The target was a DinB-like domain-containing protein from Actinomycetota, and the sequence used may represent a single domain of it. Its binding site combined methionine and aromatic side chains on helices with a proline-rich loop and a more polar loop bearing histidines and charged residues.

Target sequence: MTDTTAPTTTSTNALVLDSLQRRMQALESLYEQAVTTMDLEHVNHFERPGVLPIAFSLFHYLNMHDASFMMLTGQAPIWNADWQARVQMTIDDHGKHRTVDEMIHQRIGSYEAYIEYQRAVFARSHAHLAALDPAELDRVVIPPPFPPQIASTYSARVAGPQGITVLDGWECWIYQHGLRHMGEIELARGLVGLNGMTS

Starting minibinder, 74 residues: KRFTFSRPIAAALLAALWGDDDDDDDDDDDIEEEADQLAGISSDDLQLLEAIVEEMSSSMSRYLRRLLAALQRQ

Here is the predicted structure of the unmutated complex.
Amino acid sequence: MTDTTAPTTTSTNALVLDSLQRRMQALESLYEQAVTTMDLEHVNHFERPGVLPIAFSLFHYLNMHDASFMMLTGQAPIWNADWQARVQMTIDDHGKHRTVDEMIHQRIGSYEAYIEYQRAVFARSHAHLAALDPAELDRVVIPPPFPPQIASTYSARVAGPQGITVLDGWECWIYQHGLRHMGEIELARGLVGLNGMTS
Amino acid sequence: KRFTFSRPIAAALLAALWGDDDDDDDDDDDIEEEADQLAGISSDDLQLLEAIVEEMSSSMSRYLRRLLAALQRQ
Repeated sequence: MTDTTAPTTTSTNALVLDSLQRRMQALESLYEQAVTTMDLEHVNHFERPGVLPIAFSLFHYLNMHDASFMMLTGQAPIWNADWQARVQMTIDDHGKHRTVDEMIHQRIGSYEAYIEYQRAVFARSHAHLAALDPAELDRVVIPPPFPPQIASTYSARVAGPQGITVLDGWECWIYQHGLRHMGEIELARGLVGLNGMTS
Repeated sequence: KRFTFSRPIAAALLAALWGDDDDDDDDDDDIEEEADQLAGISSDDLQLLEAIVEEMSSSMSRYLRRLLAALQRQ
């Protein structure tokens, strides 16, 4: 008789957490490579109406990562008035509820300060995941039913019967969102005469 | 300091970050619709939303400030 004992929840969650940690480190390395191989002129480049600058893509993702961390951990975002005073975003808004016509004007004022903000956000997420109890991945952040304002979101589509979990939030709001905007940035690098990063 | 989010507040936060906007020019209709759906929100949840708005940057708090204002008018 063969023993078919399924892995425990803790054992399975430990594997998933390890994978997430390594994927988050790889994502951080892509964002680090991007910002250290571009300069302020590249990121603030205006291409044409309807095309958002790299400065938008960078801050949009990073500020939403920062805010998503609060949803998952309860800790306030790193971003605040002092950080804005240092980074000098022309629009102190990640832009989710703003139009393309507004956000084409997004610029980074201090690139050095922006890179410090990026490093701080990723460093905090890495430290949190390194210390996380694997059982925490199962905690339900938003149980069903989902209000209409969020029912079509990617995390709502990913959710199982119990709702959106901590794992779903890390996967959807932070990791997959980061890859989507990295692809956008890699395309935009071509518009400003730079090479892609993954090839 | 750490927040613990009730279900209605967690959903409001997700809407602020990921929610769909109506395509008309008046975003106030989307905010008022959500405020109507939250009618009867507990005083504890209203205080929680106030505390969150005070802790957050303007980039996230803009949507939540407008929602808070709409809830307070009820």

All structures and effects described here were computed, and none was confirmed by experiment.

In the starting model, binder helix 1 laid Leu13, Leu14, Leu17 and Trp18 against a largely nonpolar target surface that included Met64, Met71 and Trp173. Binder helix 2 reached target Pro148 and Gln149, while helix 4 approached the target loop spanning Asp92 to Arg98. Each variant was made by editing the parent, meaning the best binder up to that point.

The paired edits p.Asp21Ser/p.Asp27Met, in a loop and helix 2 respectively, increased predicted affinity. Asp21 had hydrogen-bonded to target His97 and rested against it, whereas Ser21 only grazed it. Met27 packed against that histidine, which Asp27 had hardly reached. Nonpolar cover for the ring may have helped, though neither edit was tested alone. Both were carried forward.

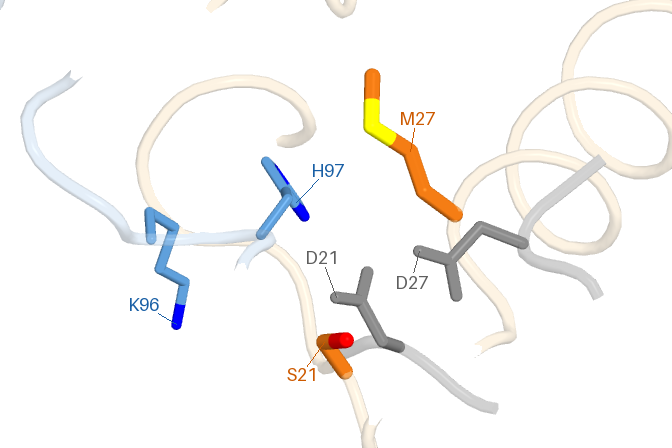
The p.Asp21Ser/p.Asp27Met edits beside target Lys96 and His97, with old side chains in gray, new ones in orange and target residues in blue. Only one of the repeated predictions is pictured each time, with dashes for its possible hydrogen bonds; the discussion ignores those that don't recur across predictions.

With p.Leu17Asn in helix 1, predicted affinity decreased, and the parent was kept. Leucine's packing against target Ala67 and Met71 gave way to hydrogen bonds with target Ser68, His94 and the Met64 backbone. These bonds probably could not repay the lost hydrophobic contact and the cost of stripping water from an amide.

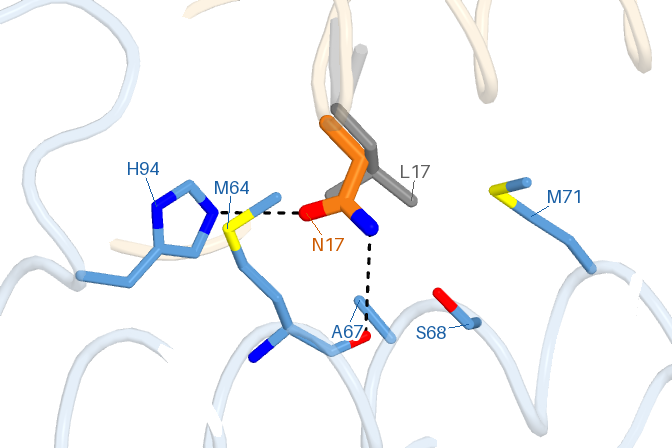
The p.Leu17Asn edit among target Met64, Ala67, Ser68, Met71 and His94.

The helix 2 edit p.Asp30Ser was expected to enhance affinity and became part of the parent. Aspartate had made no consistent target contact, and serine merely brushed target Gln149, so the contacts did not explain the gain. Removing a charge from a very acidic stretch may have eased repulsion within the binder.

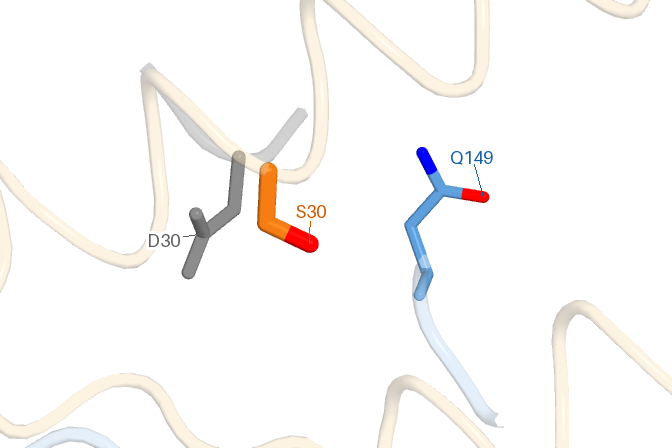
The p.Asp30Ser edit near target Gln149.

Further along helix 2, p.Glu34Val left predicted affinity essentially unchanged and was not adopted. Both side chains leaned on target Gln149, suggesting that this contact did not require a carboxylate. Elsewhere, binder Trp18 gained a hydrogen bond to target Ser68, and binder Ala11 lost contact with target Pro147.

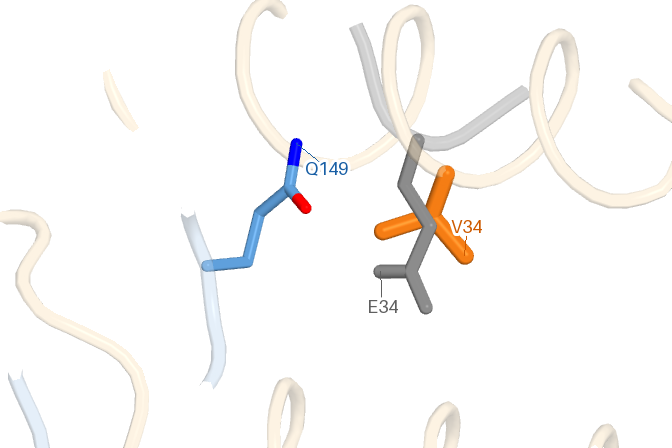
The p.Glu34Val edit beside target Gln149.

Combining an N-terminal loop edit with one in helix 1, p.Phe3His/p.Trp18Met sharply decreased predicted affinity and was discarded. In the parent, Phe3 lay against target Gly74 and shared a backbone hydrogen bond with it, while Trp18 nestled among target Met64, Trp173 and His177. The variant could not be placed reliably, so its contacts were unknown. Losing the broad indole ring was a plausible cause, but the two edits were not separated.

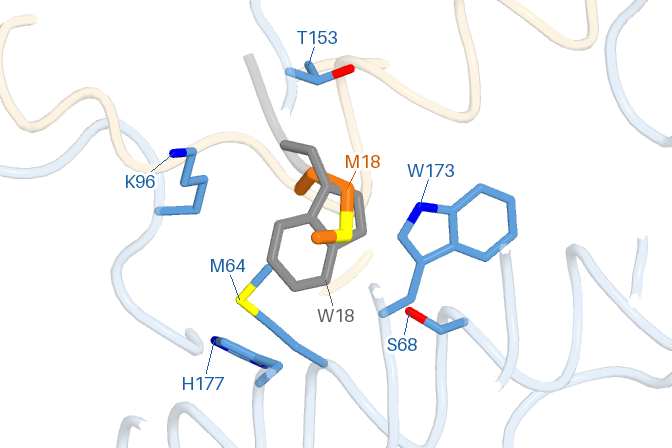
The p.Trp18Met edit, with the variant laid onto the parent's pose, near target Met64, Trp173 and His177.

For p.Ala16Phe in helix 1, predicted affinity decreased greatly, and the parent stood. Phenylalanine kept the backbone hydrogen bond to target His97 and added packing against it, but binder Ser21 lost the hydrogen bond it made to that histidine in the parent. The bulky ring may have disturbed an already well-occupied spot.

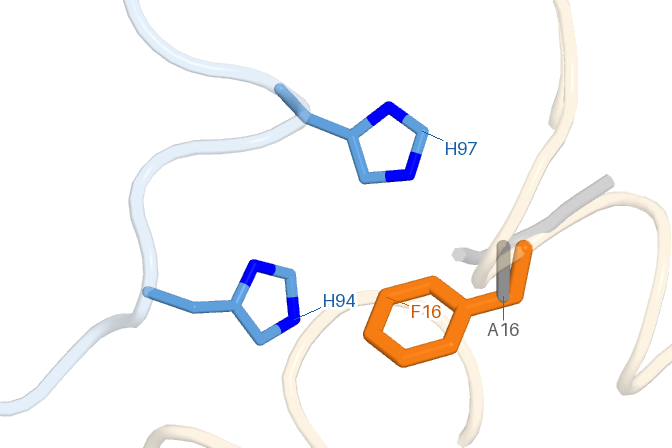
The p.Ala16Phe edit with target His94 and His97.

The p.Leu14Phe variant, also in helix 1, was expected to reduce affinity and was set aside. Phenylalanine retained leucine's target partners, Met71, Ile142, Ile150 and Trp173, and also reached Thr153 and Ile164. However, binder Arg7 lost its hydrogen bond to the target Pro145 backbone, and binder Ala10 and Ala11 came away from target Ile142 and Pro147. The larger side chain may have propped the helix off the proline-rich loop.

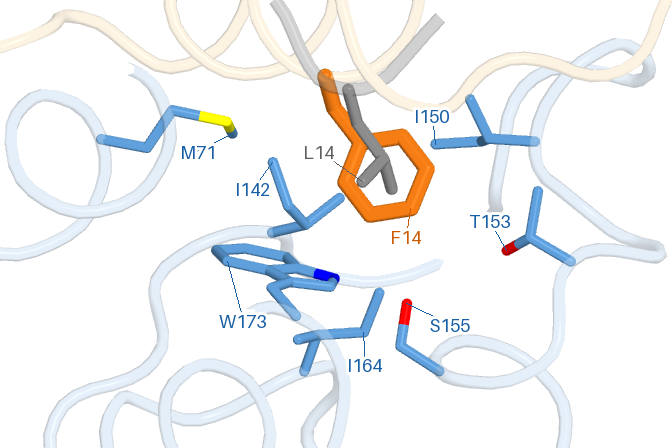
The p.Leu14Phe edit among target Met71, Ile142, Ile150, Thr153, Ile164 and Trp173.

One helical turn earlier, p.Ala10Gln caused a large decrease in predicted affinity and was dropped. Alanine had sat against target Ile142, whereas glutamine met Val141 instead. Packing also disappeared between binder Ala11 and target Pro147, and between binder Met60 and target Trp79. A methyl group seemed to suit this close nonpolar approach better than a long polar side chain.

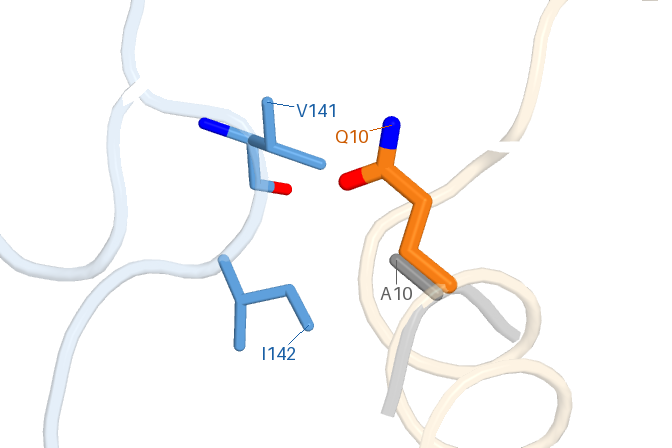
The p.Ala10Gln edit beside target Val141 and Ile142.

After p.Arg7Ser/p.Met56Ile, in helix 1 and the loop before helix 4, predicted affinity was about the same, so the parent remained. Ser7 still touched target Pro143 but lacked arginine's hydrogen bond to the Pro145 backbone. Ile56 preserved methionine's contacts with target Met70 and Pro77, and binder Glu55 newly met target Ala76. Both positions appeared tolerant, although opposing effects could have cancelled.

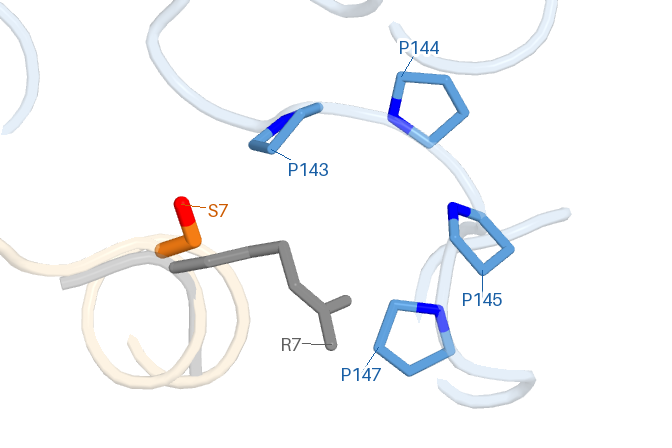
The p.Arg7Ser edit alongside target Pro143, Pro144, Pro145 and Pro147.

The variant p.Ala15Ile/p.Glu33Pro, spanning helices 1 and 2, was expected to reduce affinity substantially and was not kept. Ile15 pressed on target Pro147 and Gln149, where alanine had made only glancing contacts. Pro33 lost glutamate's faint touch on Gln149, and the hydrogen bond from binder Ser21 to target His97 disappeared. Either crowding by isoleucine or helix distortion by proline could have been responsible.

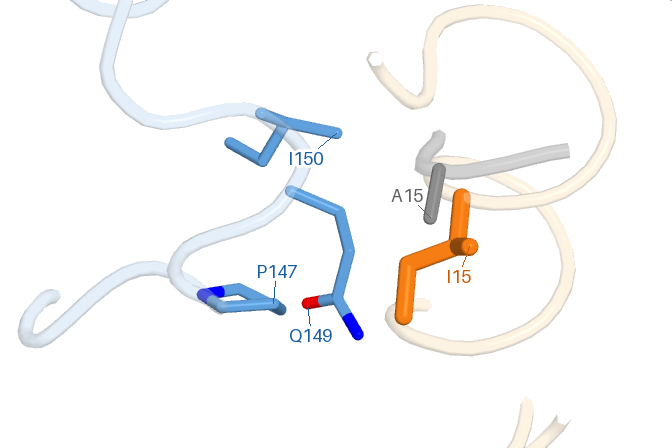
The p.Ala15Ile edit near target Pro147, Gln149 and Ile150.

In helix 4, p.Met60Tyr decreased predicted affinity, leaving the parent in place. Methionine had stretched across target Asn63, Asp66, Ala67, Pro77 and Trp79. Tyrosine instead contacted target Ala67 and Met70 and hydrogen-bonded to the Ala67 backbone, while binder Leu17 lost contact with target Met71. A rigid ring probably followed this surface less well than a flexible chain.

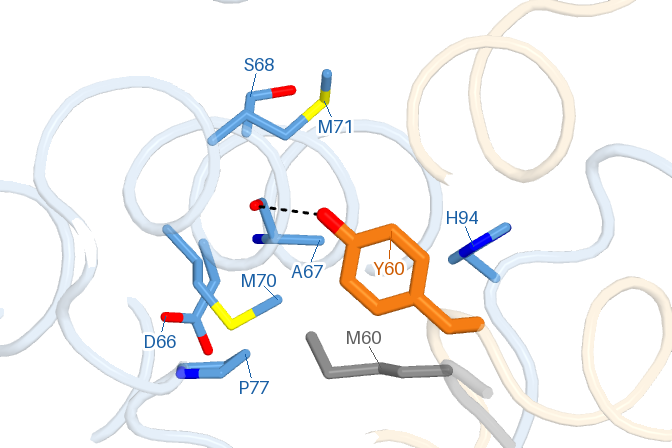
The p.Met60Tyr edit among target Asp66, Ala67, Met70 and Pro77.

Just beyond helix 1, the loop edit p.Gly19Trp decreased predicted affinity steeply and was rejected. Glycine's backbone hydrogen bond to target Lys96 was replaced by tryptophan packing on target Gln149, and binder Asp20 lost its hydrogen bond to target Ser152. Glycine permits backbone angles that other residues disfavor, and this turn may have depended on them.

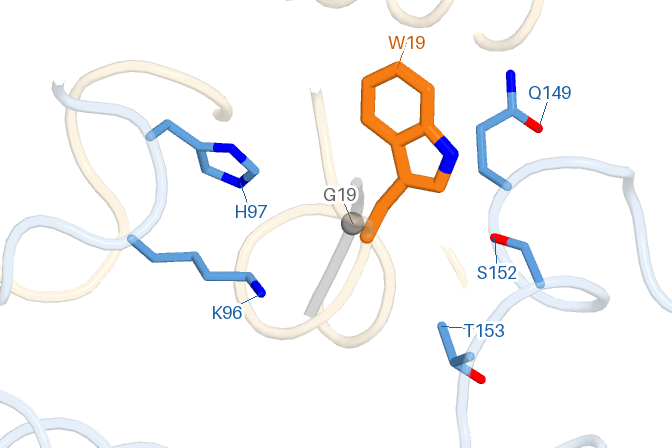
The p.Gly19Trp edit with target Lys96, Gln149 and Ser152.

At the start of helix 4, p.Ser59Gly increased predicted affinity, giving a new parent. Serine had hydrogen-bonded to the side chain and backbone of target Asp92, whereas glycine only skimmed Asp92 and Asp93. Binder Arg62, meanwhile, gained a hydrogen bond to the target His97 backbone. Removing the side chain may have let the helix settle more favorably against this loop.

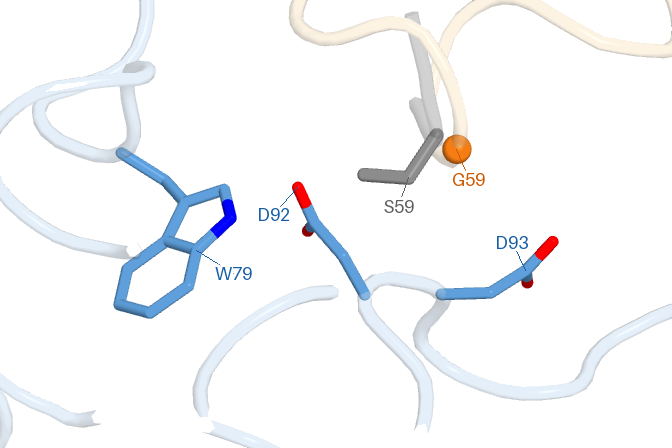
The p.Ser59Gly edit near target Trp79, Asp92 and Asp93.

The nearby loop edit p.Ser57Met was expected to reduce affinity greatly and was not retained. Serine had scarcely touched target Trp79 and Asp92, while methionine reached target Ala67, Met70 and Pro77. Binder Met60 lost contact with Pro77, and binder Phe5 and Leu14 lost target Gly74 and Met71, respectively. The new methionine may have competed for surface that Met60 already used.

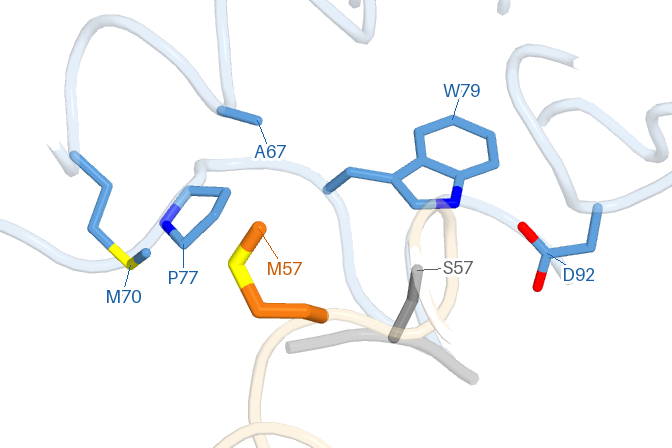
The p.Ser57Met edit among target Ala67, Met70, Pro77, Trp79 and Asp92.

At the binder's N terminus, p.Lys1Gln decreased predicted affinity, so lysine stayed. Both residues made only marginal contact with target Gly74, Gln75 and Ala76. Binder Arg7 lost its packing against target Pro145, but the local contacts offered no clear explanation.

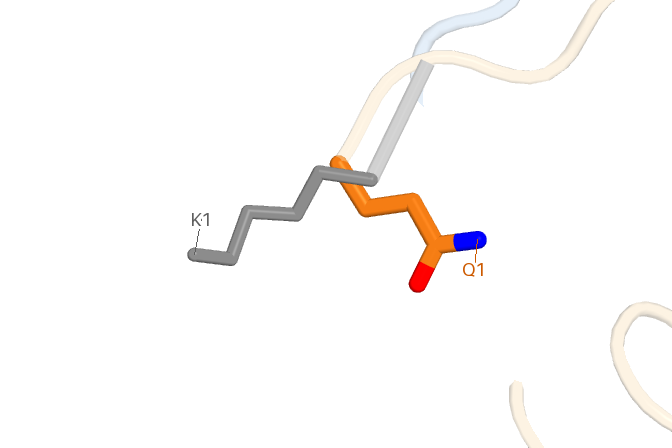
The p.Lys1Gln edit, with no target residue close enough to be drawn.

With p.Gln37Phe/p.Met60Asn, in helices 2 and 4, predicted affinity decreased, and neither edit was kept. Phe37 added target Pro147 to the Pro148 contact that glutamine had made. Asn60 only grazed target Asn63, Pro77, Trp79 and His94, in place of methionine's broad packing. That loss seemed the likelier cause, though it was not isolated.

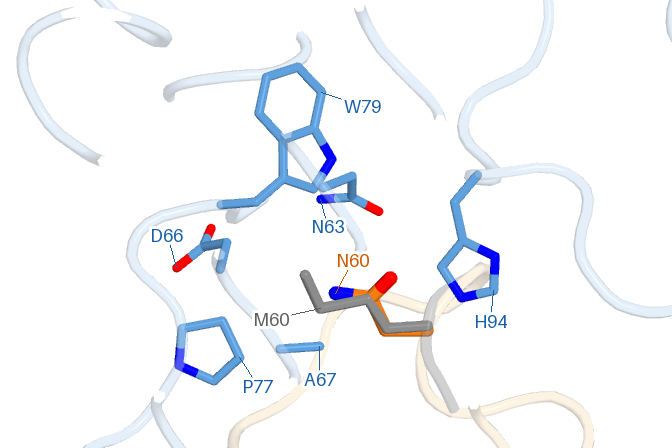
The p.Met60Asn edit near target Asn63, Pro77, Trp79 and His94.

The variant p.Ser21Asp/p.Met60Asn, which restored the original loop aspartate, was expected to reduce affinity and was passed over. Ser21's hydrogen bond to target His97 gave way to a faint contact with target Lys96. Asn60 hydrogen-bonded to target Asn63 but again lacked methionine's packing, and binder Arg62 lost its salt bridge to target Asp93. The recurrence suggested that a short amide suited position 60 poorly, although Asp21 may have contributed.

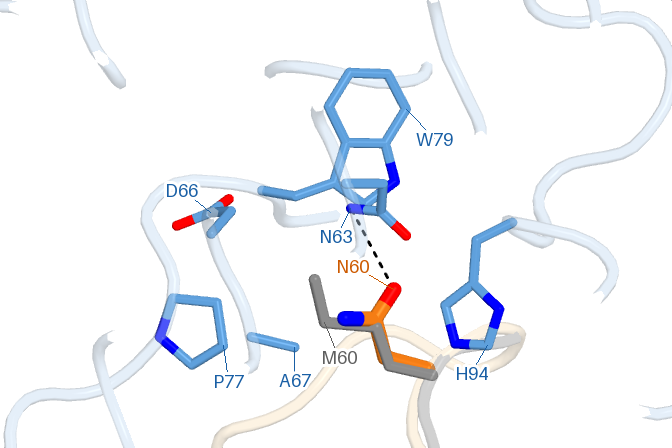
The p.Met60Asn edit with target Asn63, Asp66, Ala67, Pro77 and Trp79.

Pairing a helix 2 edit with a loop edit, p.Glu33Ser/p.Ser57Met brought a large decrease in predicted affinity and was discarded. Ser33 lost glutamate's light contact with target Gln149, and Met57 this time only brushed target Ala67 and Met70. Binder Phe5, Ala11 and Met60 lost their packing on target Gly74, Pro147 and Ala67, respectively. Because p.Ser57Met alone had a similar effect, it probably accounted for much of the decrease.

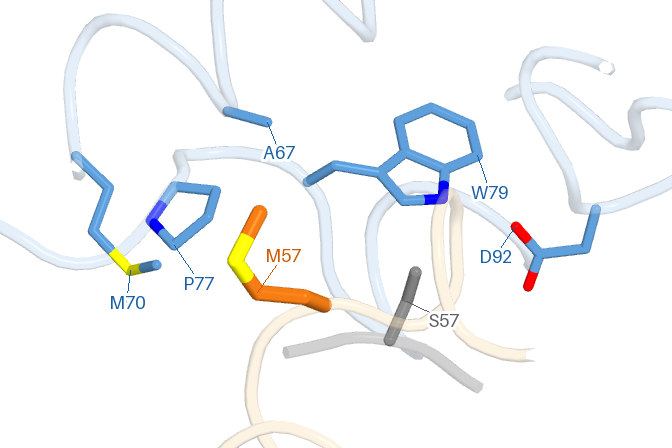
The p.Ser57Met edit beside target Ala67, Met70, Pro77, Trp79 and Asp92.

The best design overall carried p.Asp21Ser/p.Asp27Met/p.Asp30Ser/p.Ser59Gly. Its interface was modelled with confidence, and its predicted affinity was far higher than that of the starting binder.

Final sequence: KRFTFSRPIAAALLAALWGDSDDDDDMDDSIEEEADQLAGISSDDLQLLEAIVEEMSSGMSRYLRRLLAALQRQ

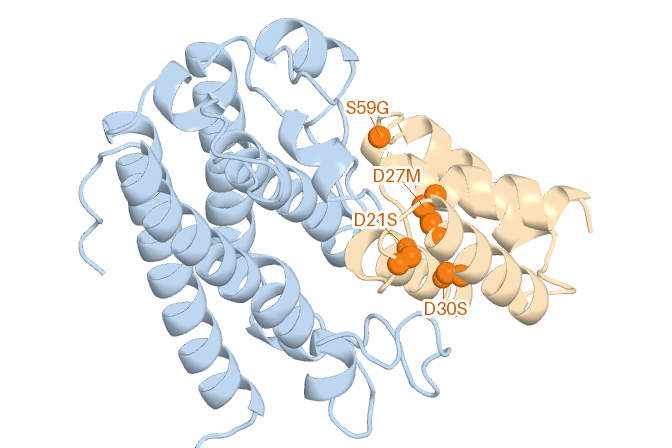
The whole final complex, with the target in pale blue, the binder in pale orange and side chains that differ from the start as orange spheres.

For this target, the predictions favored a closely fitted nonpolar helix 1. Binder Leu14 and Leu17 covered the surface around target Met71, with small alanines at binder positions 10 and 16 and glycine at 19. Binder Trp18, against target Met64, Trp173 and His177, also appeared worth preserving, as did binder Phe3 and Ala15, although these were changed only in pairs. Around helix 4, the models preferred a flexible methionine at binder position 60, with small residues at 57 and 59. In the binder's acidic stretch, they favored Ser21 and Met27 together beside target His97, and serine over aspartate at position 30.

The predictions argued against extra bulk at binder positions 10, 14, 16, 19 and 57, and against trading the packing of Leu17 or Met60 for hydrogen bonds. New contacts at an edited residue were a poor guide to predicted affinity when existing contacts elsewhere were lost.